Engineer: How does a small binder cover a helical surface where greasy leucines and valines lie beside lysines and arginine? The target is a STAS/SEC14 domain-containing protein from Flavobacteriaceae.

Target sequence: MKENIPDSTYAPPTWKHHNNVEYINMDFSKLSSDEMVINFFADTLDLVLQRPDKSVRVFADVKSIKIKPSTMRVLKEYGKKGQPKVKKSVMVGTVGLVSLLMKVYVNYTGSKMKFFTDYDIAMEYLTSD

Starting minibinder, 90 residues: MSKKEQKRKNIIEHLEELIEYLKKMKYKKSPEIIKLTKELIKELKKKKPNKKKLKKTIKKIKKLTKPPEYELIRAIIENIDDLIDEYFSN

The predicted pose of the binder on its target:
Amino acid sequence: MKENIPDSTYAPPTWKHHNNVEYINMDFSKLSSDEMVINFFADTLDLVLQRPDKSVRVFADVKSIKIKPSTMRVLKEYGKKGQPKVKKSVMVGTVGLVSLLMKVYVNYTGSKMKFFTDYDIAMEYLTSD
Amino acid sequence: MSKKEQKRKNIIEHLEELIEYLKKMKYKKSPEIIKLTKELIKELKKKKPNKKKLKKTIKKIKKLTKPPEYELIRAIIENIDDLIDEYFSN
């Protein structure tokens, strides 16, 4: 085992279940650089593209996310590519102007993501029909 | 409603939300940014919005938001600018 694991806090996107409903969990809270965020989106896209159209449920927790405008431009392409696969998506953890920034970004990608302040309410919405 | 008309409506809604945040946040330049944002909304509500007028107004807002304390507003405006380009794209 390596004693020096400099990015041990990086948690790639993973498939999770809530009440037997599968979703992809995008937790940005441990992403400390724009490069990590870009890689996280690329890894998410790789997972999502393996699934049937309109089958993927996305839970995005963006608490404490910091993104430069230049990074947003890169993320737009990834976001657009994944949309045909998405059935439902939610975002939690935005406040103030960051909320508006994310809404405009989501609109640009064609996503119908819904924003919530409450984690449990977002999860129940995401995993219902 | 057509997909193009929905895009225009969505841009207007984002601009209206930006105005509400600017009123609450009380940045020193908020009144001037609000005025210019209202000009964007007025133009977008026209039957045939003029792209050149929109881009000129966007440029003015980008110039006003160059200082670091306005970085989030500038990022929002840059994304709005991209939506406007998409609205007029062939």

Analyst: It has to bury nonpolar surface while leaving charged groups either water or a partner. All structures here are computed, and each change's effect is inferred from the predicted interface rather than measured.

Engineer: The first round pairs p.Leu72Phe with p.Glu78Thr in binder helix 4. Leu72 rests on target Leu97 and Val98, while Glu78 grazes target Pro69 and Arg73.

Analyst: The pair ranks worse than the parent, meaning the best design so far, and is dropped. Phe72 adds target Pro69 and Leu101, but Thr78 has no stable partner. Either the ring's bulk or the lost charge could be responsible.

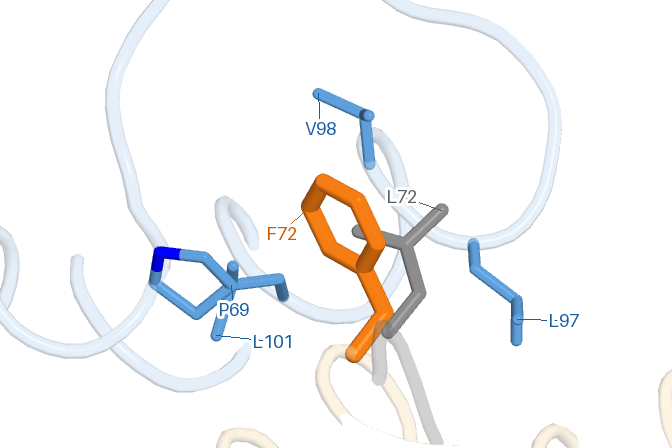
Binder p.Leu72Phe is shown with the old side chain gray, the new one orange, and target Pro69, Leu97, Val98 and Leu101 blue. The close-ups each come from a single predicted structure, whose polar contacts are dashed; only those that persist from model to model count as bonds in the text.

Engineer: What about p.Met25Ile, in a binder loop that touches target Leu97?

Analyst: It is predicted to be tolerated, without a gain, so the parent stays. Isoleucine meets the same leucine, suggesting that either nonpolar shape serves here.

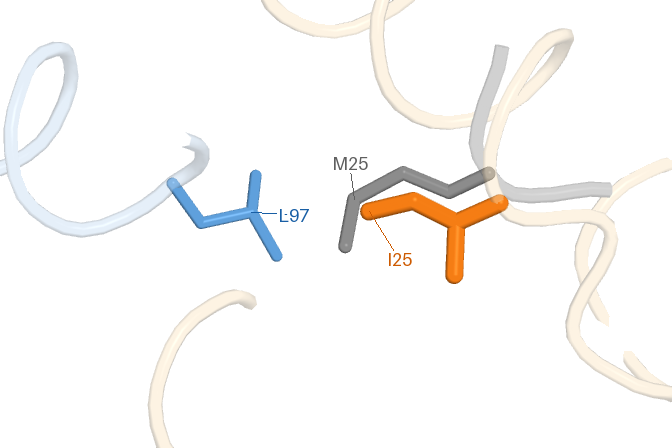
Binder p.Met25Ile appears beside target Leu97.

Engineer: Asp82 in helix 4 forms salt bridges with target Arg73 and Lys76 and touches Tyr108. What does p.Asp82Leu do?

Analyst: Predicted affinity falls. Leucine only leans on target Lys76. It cannot pair with positive charges, which probably makes the acid a better fit.

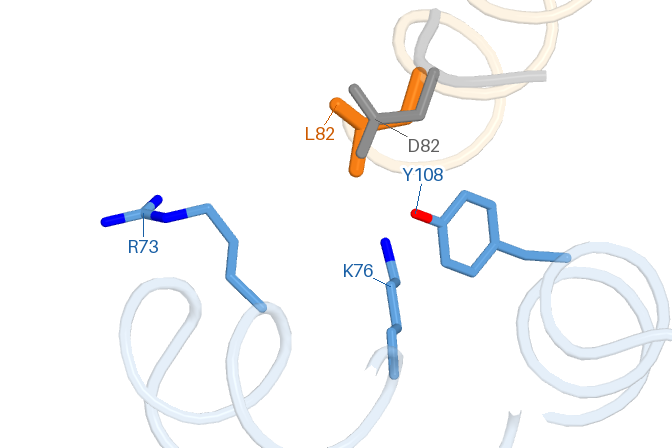
Binder p.Asp82Leu is drawn with target Arg73, Lys76 and Tyr108.

Engineer: And p.Ala75Met? That helix 4 alanine sits against target Pro69 and Leu101.

Analyst: It ranks far better and becomes the parent. Met75 keeps both contacts and reaches target Ile67, Lys68 and Met72. Its long, flexible side chain seems to fill space that alanine leaves empty.

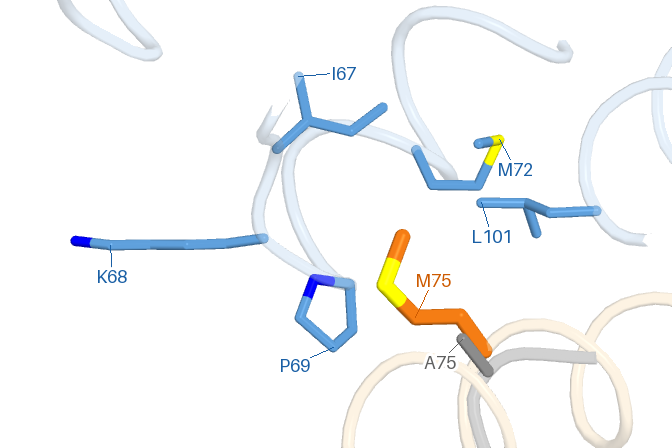
Binder p.Ala75Met is shown among target Ile67, Lys68, Pro69, Met72 and Leu101.

Engineer: In binder helix 1, Tyr21 covers target Gly96, Leu97 and Leu100 and hydrogen-bonds to the Gly96 backbone. How does p.Tyr21Leu fare?

Analyst: It is expected to hurt and is set aside. Leucine covers the same residues but has no hydroxyl, so the missing hydrogen bond is the likely cost.

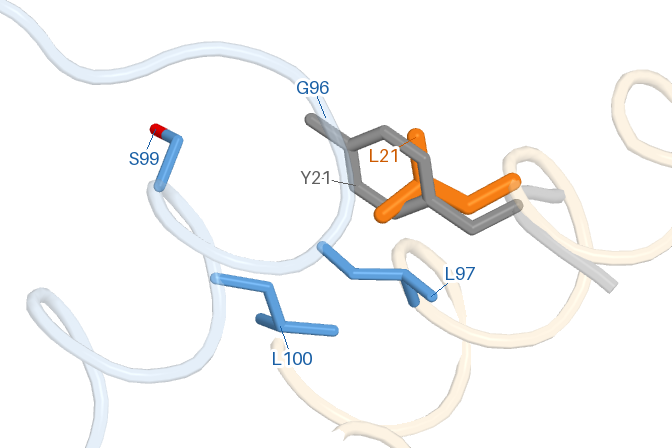
Binder p.Tyr21Leu appears with target Gly96, Leu97, Ser99 and Leu100.

Engineer: Next is p.Glu86Ile in helix 4, where the glutamate pairs with target Lys80 and touches Tyr108.

Analyst: That ranks worse. Isoleucine retains the contact with target Tyr108 but gives up the salt bridge, suggesting that this edge prefers a polar side chain.

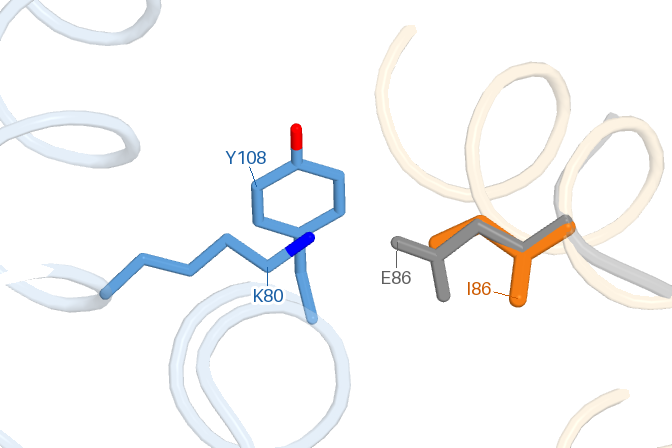
Binder p.Glu86Ile is drawn beside target Lys80 and Tyr108.

Engineer: Suppose p.Tyr21Leu comes with p.Lys26Gly. Tyr21 has its bond to target Gly96, while Lys26, in a binder loop, makes no lasting target contact.

Analyst: Predicted affinity falls sharply. Leu21 again keeps its neighbours without the hydrogen bond, and Gly26 has no steady partner. Elsewhere, binder Glu78 loses a salt bridge that it makes to target Arg73 in the parent. Glycine may loosen the loop, though the local contacts don't explain so large a drop.

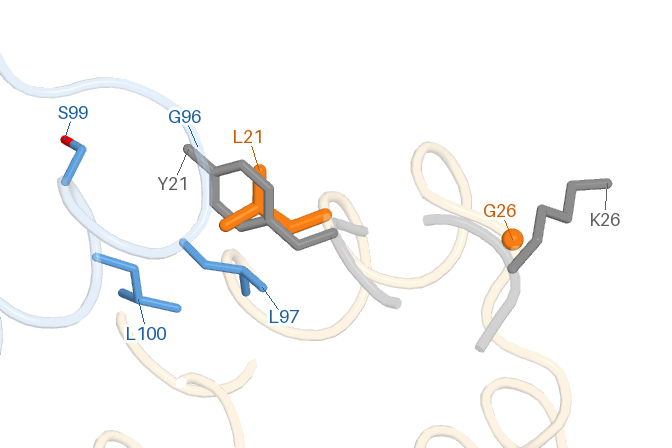
Binder p.Tyr21Leu and p.Lys26Gly are shown with target Gly96, Leu97, Ser99 and Leu100.

Engineer: This round combines p.His14Trp, p.Met75Phe and p.Glu86Met. His14, in helix 1, touches target Lys103 and Val104 and hydrogen-bonds to Asn107. Met75 reaches the patch around target Pro69, and Glu86 pairs with target Lys80.

Analyst: Together they are predicted to be very damaging. The binder shifts, and its Tyr21 loses the backbone bond. Trp14 touches target Asn107 without bonding, Phe75 trades target Ile67 and Lys68 for Arg73 and Val104, and Met86 disengages. Larger rings may force the shift, but no single change can be blamed.

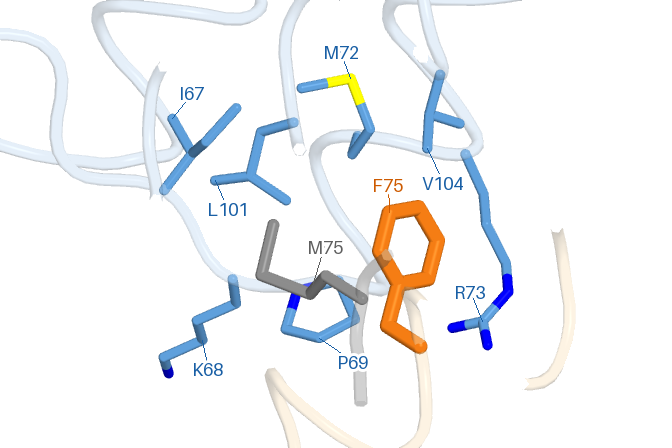
Binder p.Met75Phe appears among target Ile67, Lys68, Pro69, Met72, Arg73, Leu101 and Val104.

Engineer: What of p.His14Tyr alone, replacing that histidine beside target Lys103, Val104 and Asn107?

Analyst: It ranks worse. Tyrosine keeps those contacts, including the hydrogen bond, and adds target Leu100, so the contacts offer no clear reason.

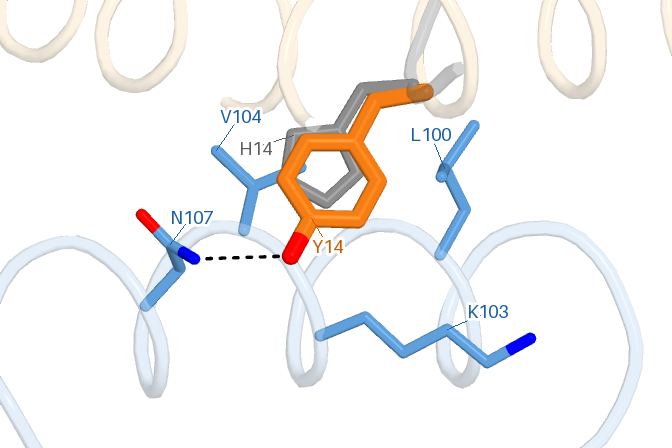
Binder p.His14Tyr is drawn with target Leu100, Lys103, Val104 and Asn107.

Engineer: Now p.Tyr21Leu joins p.Glu78Met and p.Asn79Leu. Tyr21 bonds to target Gly96, and Glu78 pairs with target Arg73. Asn79, in helix 4, hydrogen-bonds to target Lys76 and touches Val104.

Analyst: Predicted affinity rises, and all three enter the parent. Met78 lies against target Pro69 and Arg73, Leu79 meets target Met72, Val104 and Tyr105, and Leu21 still lacks the backbone bond. Since p.Tyr21Leu alone is expected to hurt, the gain probably comes from nonpolar packing by one or both helix 4 changes.

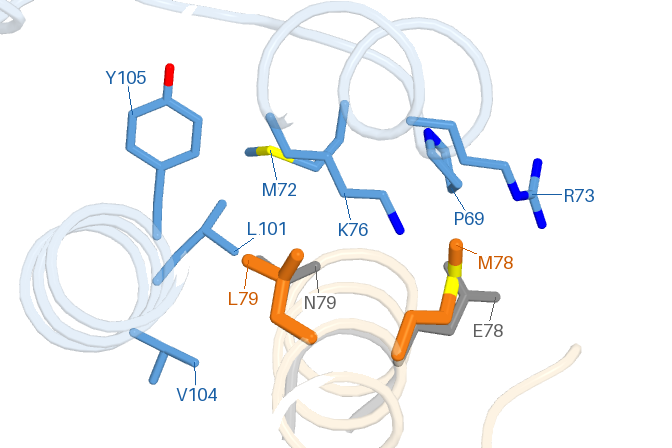
Binder p.Asn79Leu and p.Glu78Met are shown with target Pro69, Met72, Arg73, Lys76, Val104 and Tyr105.

Engineer: How about p.Glu17Lys with p.Met78Glu? Glu17, in helix 1, touches target Leu100 and pairs with Lys103; Met78 covers target Pro69 and Arg73.

Analyst: The ranking is about level, so neither is kept. Lys17 still touches target Leu100 without the salt bridge, and Glu78 only brushes target Pro69. Unless the changes offset each other, neither that bridge nor Met78 seems essential, which hints that binder Leu79 matters more to the previous gain.

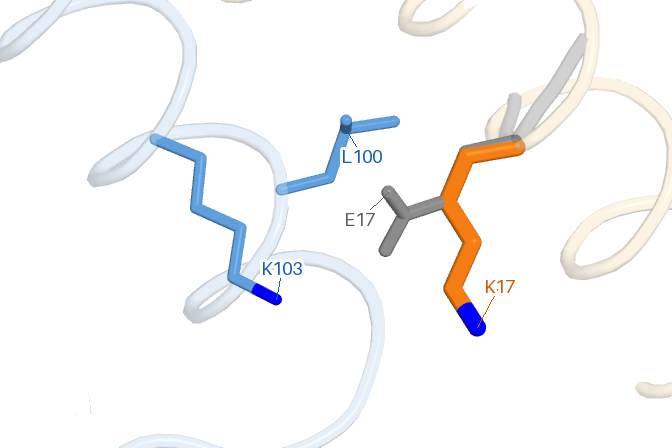
Binder p.Glu17Lys appears beside target Leu100 and Lys103.

Engineer: And p.Glu17Phe, replacing the same partner of target Leu100 and Lys103?

Analyst: It ranks far worse. The binder adopts a different pose, with Phe17 on target Gly96, Leu97 and Leu100. The ring may favor that nonpolar patch at the expense of the wider fit.

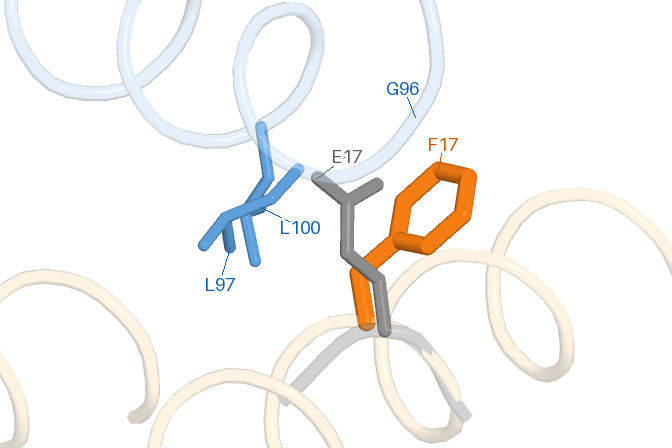
Binder p.Glu17Phe is drawn with target Gly96, Leu97 and Leu100, the old binder overlaid on the variant's pose.

Engineer: In helix 4, Leu79 contacts target Met72, Val104 and Tyr105, and Leu83 contacts target Asn107 and Tyr108. What follows from p.Leu79Gln with p.Leu83Tyr?

Analyst: They are expected to hurt badly. The binder cannot be placed reliably, so its new contacts are unknown. A polar amide in a greasy spot, an oversized ring, or both could be the cause.

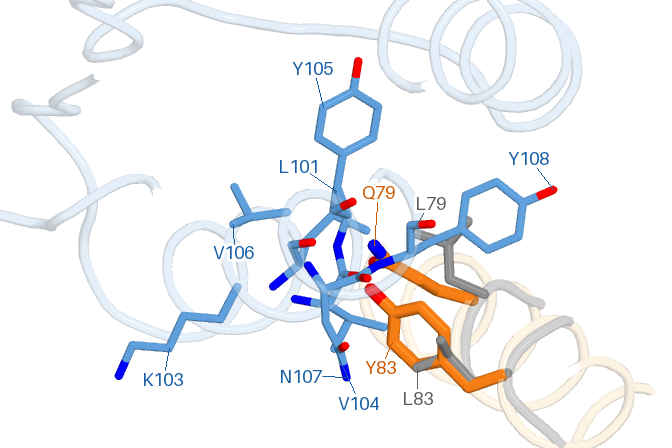
Binder p.Leu79Gln and p.Leu83Tyr are overlaid on the parent's pose near target Val104, Tyr105, Asn107 and Tyr108.

Engineer: Another round brings p.Asn10Ser, p.Tyr27Leu and p.Glu86Gln. Asn10 in helix 1 skims target Asn107, loop residue Tyr27 rests on target Leu97, and Glu86 engages target Lys80 and Tyr108.

Analyst: The set is predicted to be tolerated, but the parent stands. Leu27 loses steady contact, while binder Ser10 and Lys7 gain hydrogen bonds to target Asn107. Gln86 swaps the salt bridge for a bond to the backbone of target Tyr108. Gains and losses may cancel.

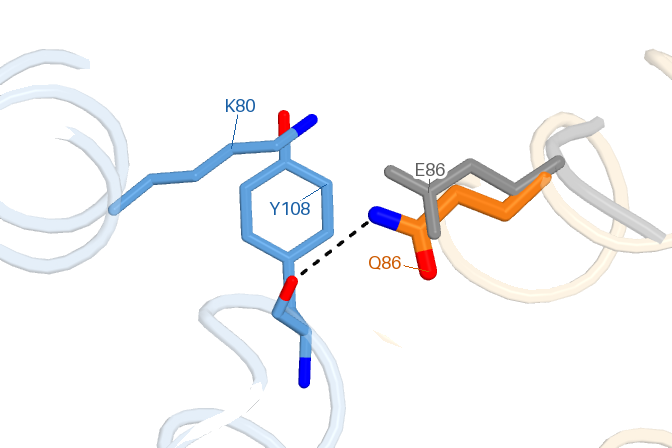
Binder p.Glu86Gln is shown beside target Lys80 and Tyr108.

Engineer: What does p.His14Phe do, given the histidine's contacts with target Lys103 and Val104 and its bond to Asn107?

Analyst: Predicted affinity hardly moves, and histidine stays. Phe14 touches all three plus target Leu100, perhaps compensating for the hydrogen bond. Why tyrosine fares worse is unclear, although its parent differs.

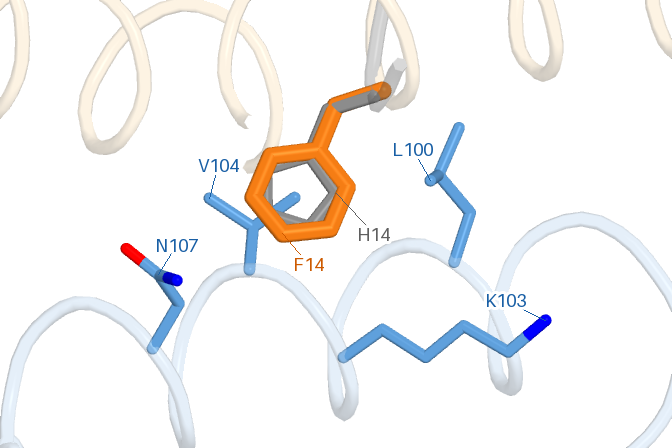
Binder p.His14Phe appears with target Leu100, Lys103, Val104 and Asn107.

Engineer: Consider p.Glu17Trp with p.Glu71Asn. Glu17 meets target Leu100 and Lys103, and Glu71 in helix 4 touches target Pro69.

Analyst: The pair is predicted to be advantageous and is carried forward. Trp17 spreads over target Ser99, Leu100 and Lys103, and Asn71 stays on target Pro69. Binder Arg74 also gains that proline, and binder Leu79 reaches target Tyr108. Unlike phenylalanine, tryptophan keeps contact with target Lys103, possibly along its hydrocarbon stem, but neither change is isolated.

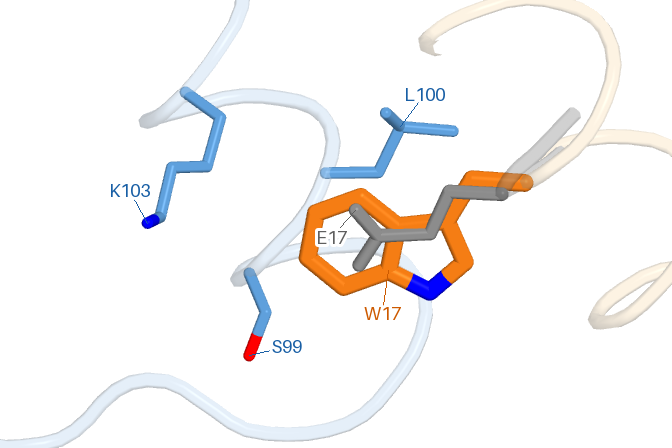
Binder p.Glu17Trp is drawn with target Ser99, Leu100 and Lys103.

Engineer: Which design comes out on top?

Analyst: That one, which ranks far better than the start and has a confidently predicted interface. It carries p.Glu17Trp, p.Tyr21Leu, p.Glu71Asn, p.Ala75Met, p.Glu78Met and p.Asn79Leu.

Final sequence: MSKKEQKRKNIIEHLEWLIELLKKMKYKKSPEIIKLTKELIKELKKKKPNKKKLKKTIKKIKKLTKPPEYNLIRMIIMLIDDLIDEYFSN

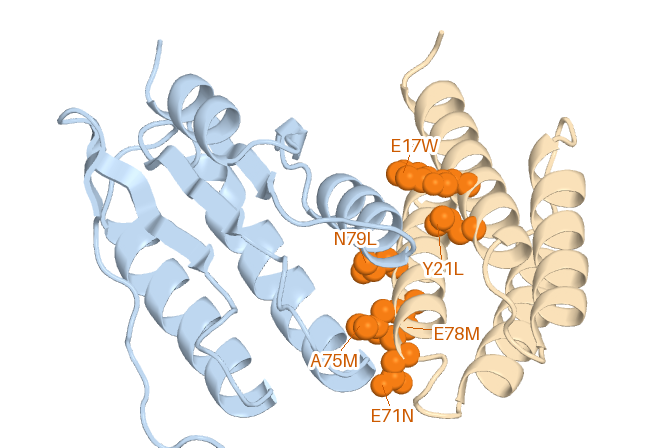
The whole final complex shows the target pale blue, the binder pale orange, and side chains that differ from the start as orange spheres.

Engineer: So what does this target want from a binder?

Analyst: The predictions favor a nonpolar centre on binder helix 4. The clearest case is flexible Met75, reaching target Ile67, Pro69, Met72 and Leu101. Binder Leu79 against target Val104 and Tyr105 also looks valuable, though that evidence comes from combined changes. Helix 1 covers the region around target Leu100, where binder Trp17 is favored in company with Asn71. At binder position 21, tyrosine with its backbone hydrogen bond outranks leucine in the direct comparison, even though the final design carries leucine.

At the rim, the predictions favor polar partners: an acid at binder position 82 for target Lys76, and glutamate, or perhaps glutamine, at 86 near target Lys80 and Tyr108. They argue against greasy replacements there, against binder Phe17 or Tyr14, and against pairing Gln79 with Tyr83. Extra contacts alone are a poor guide, since several larger rings touch more of the target without raising predicted affinity.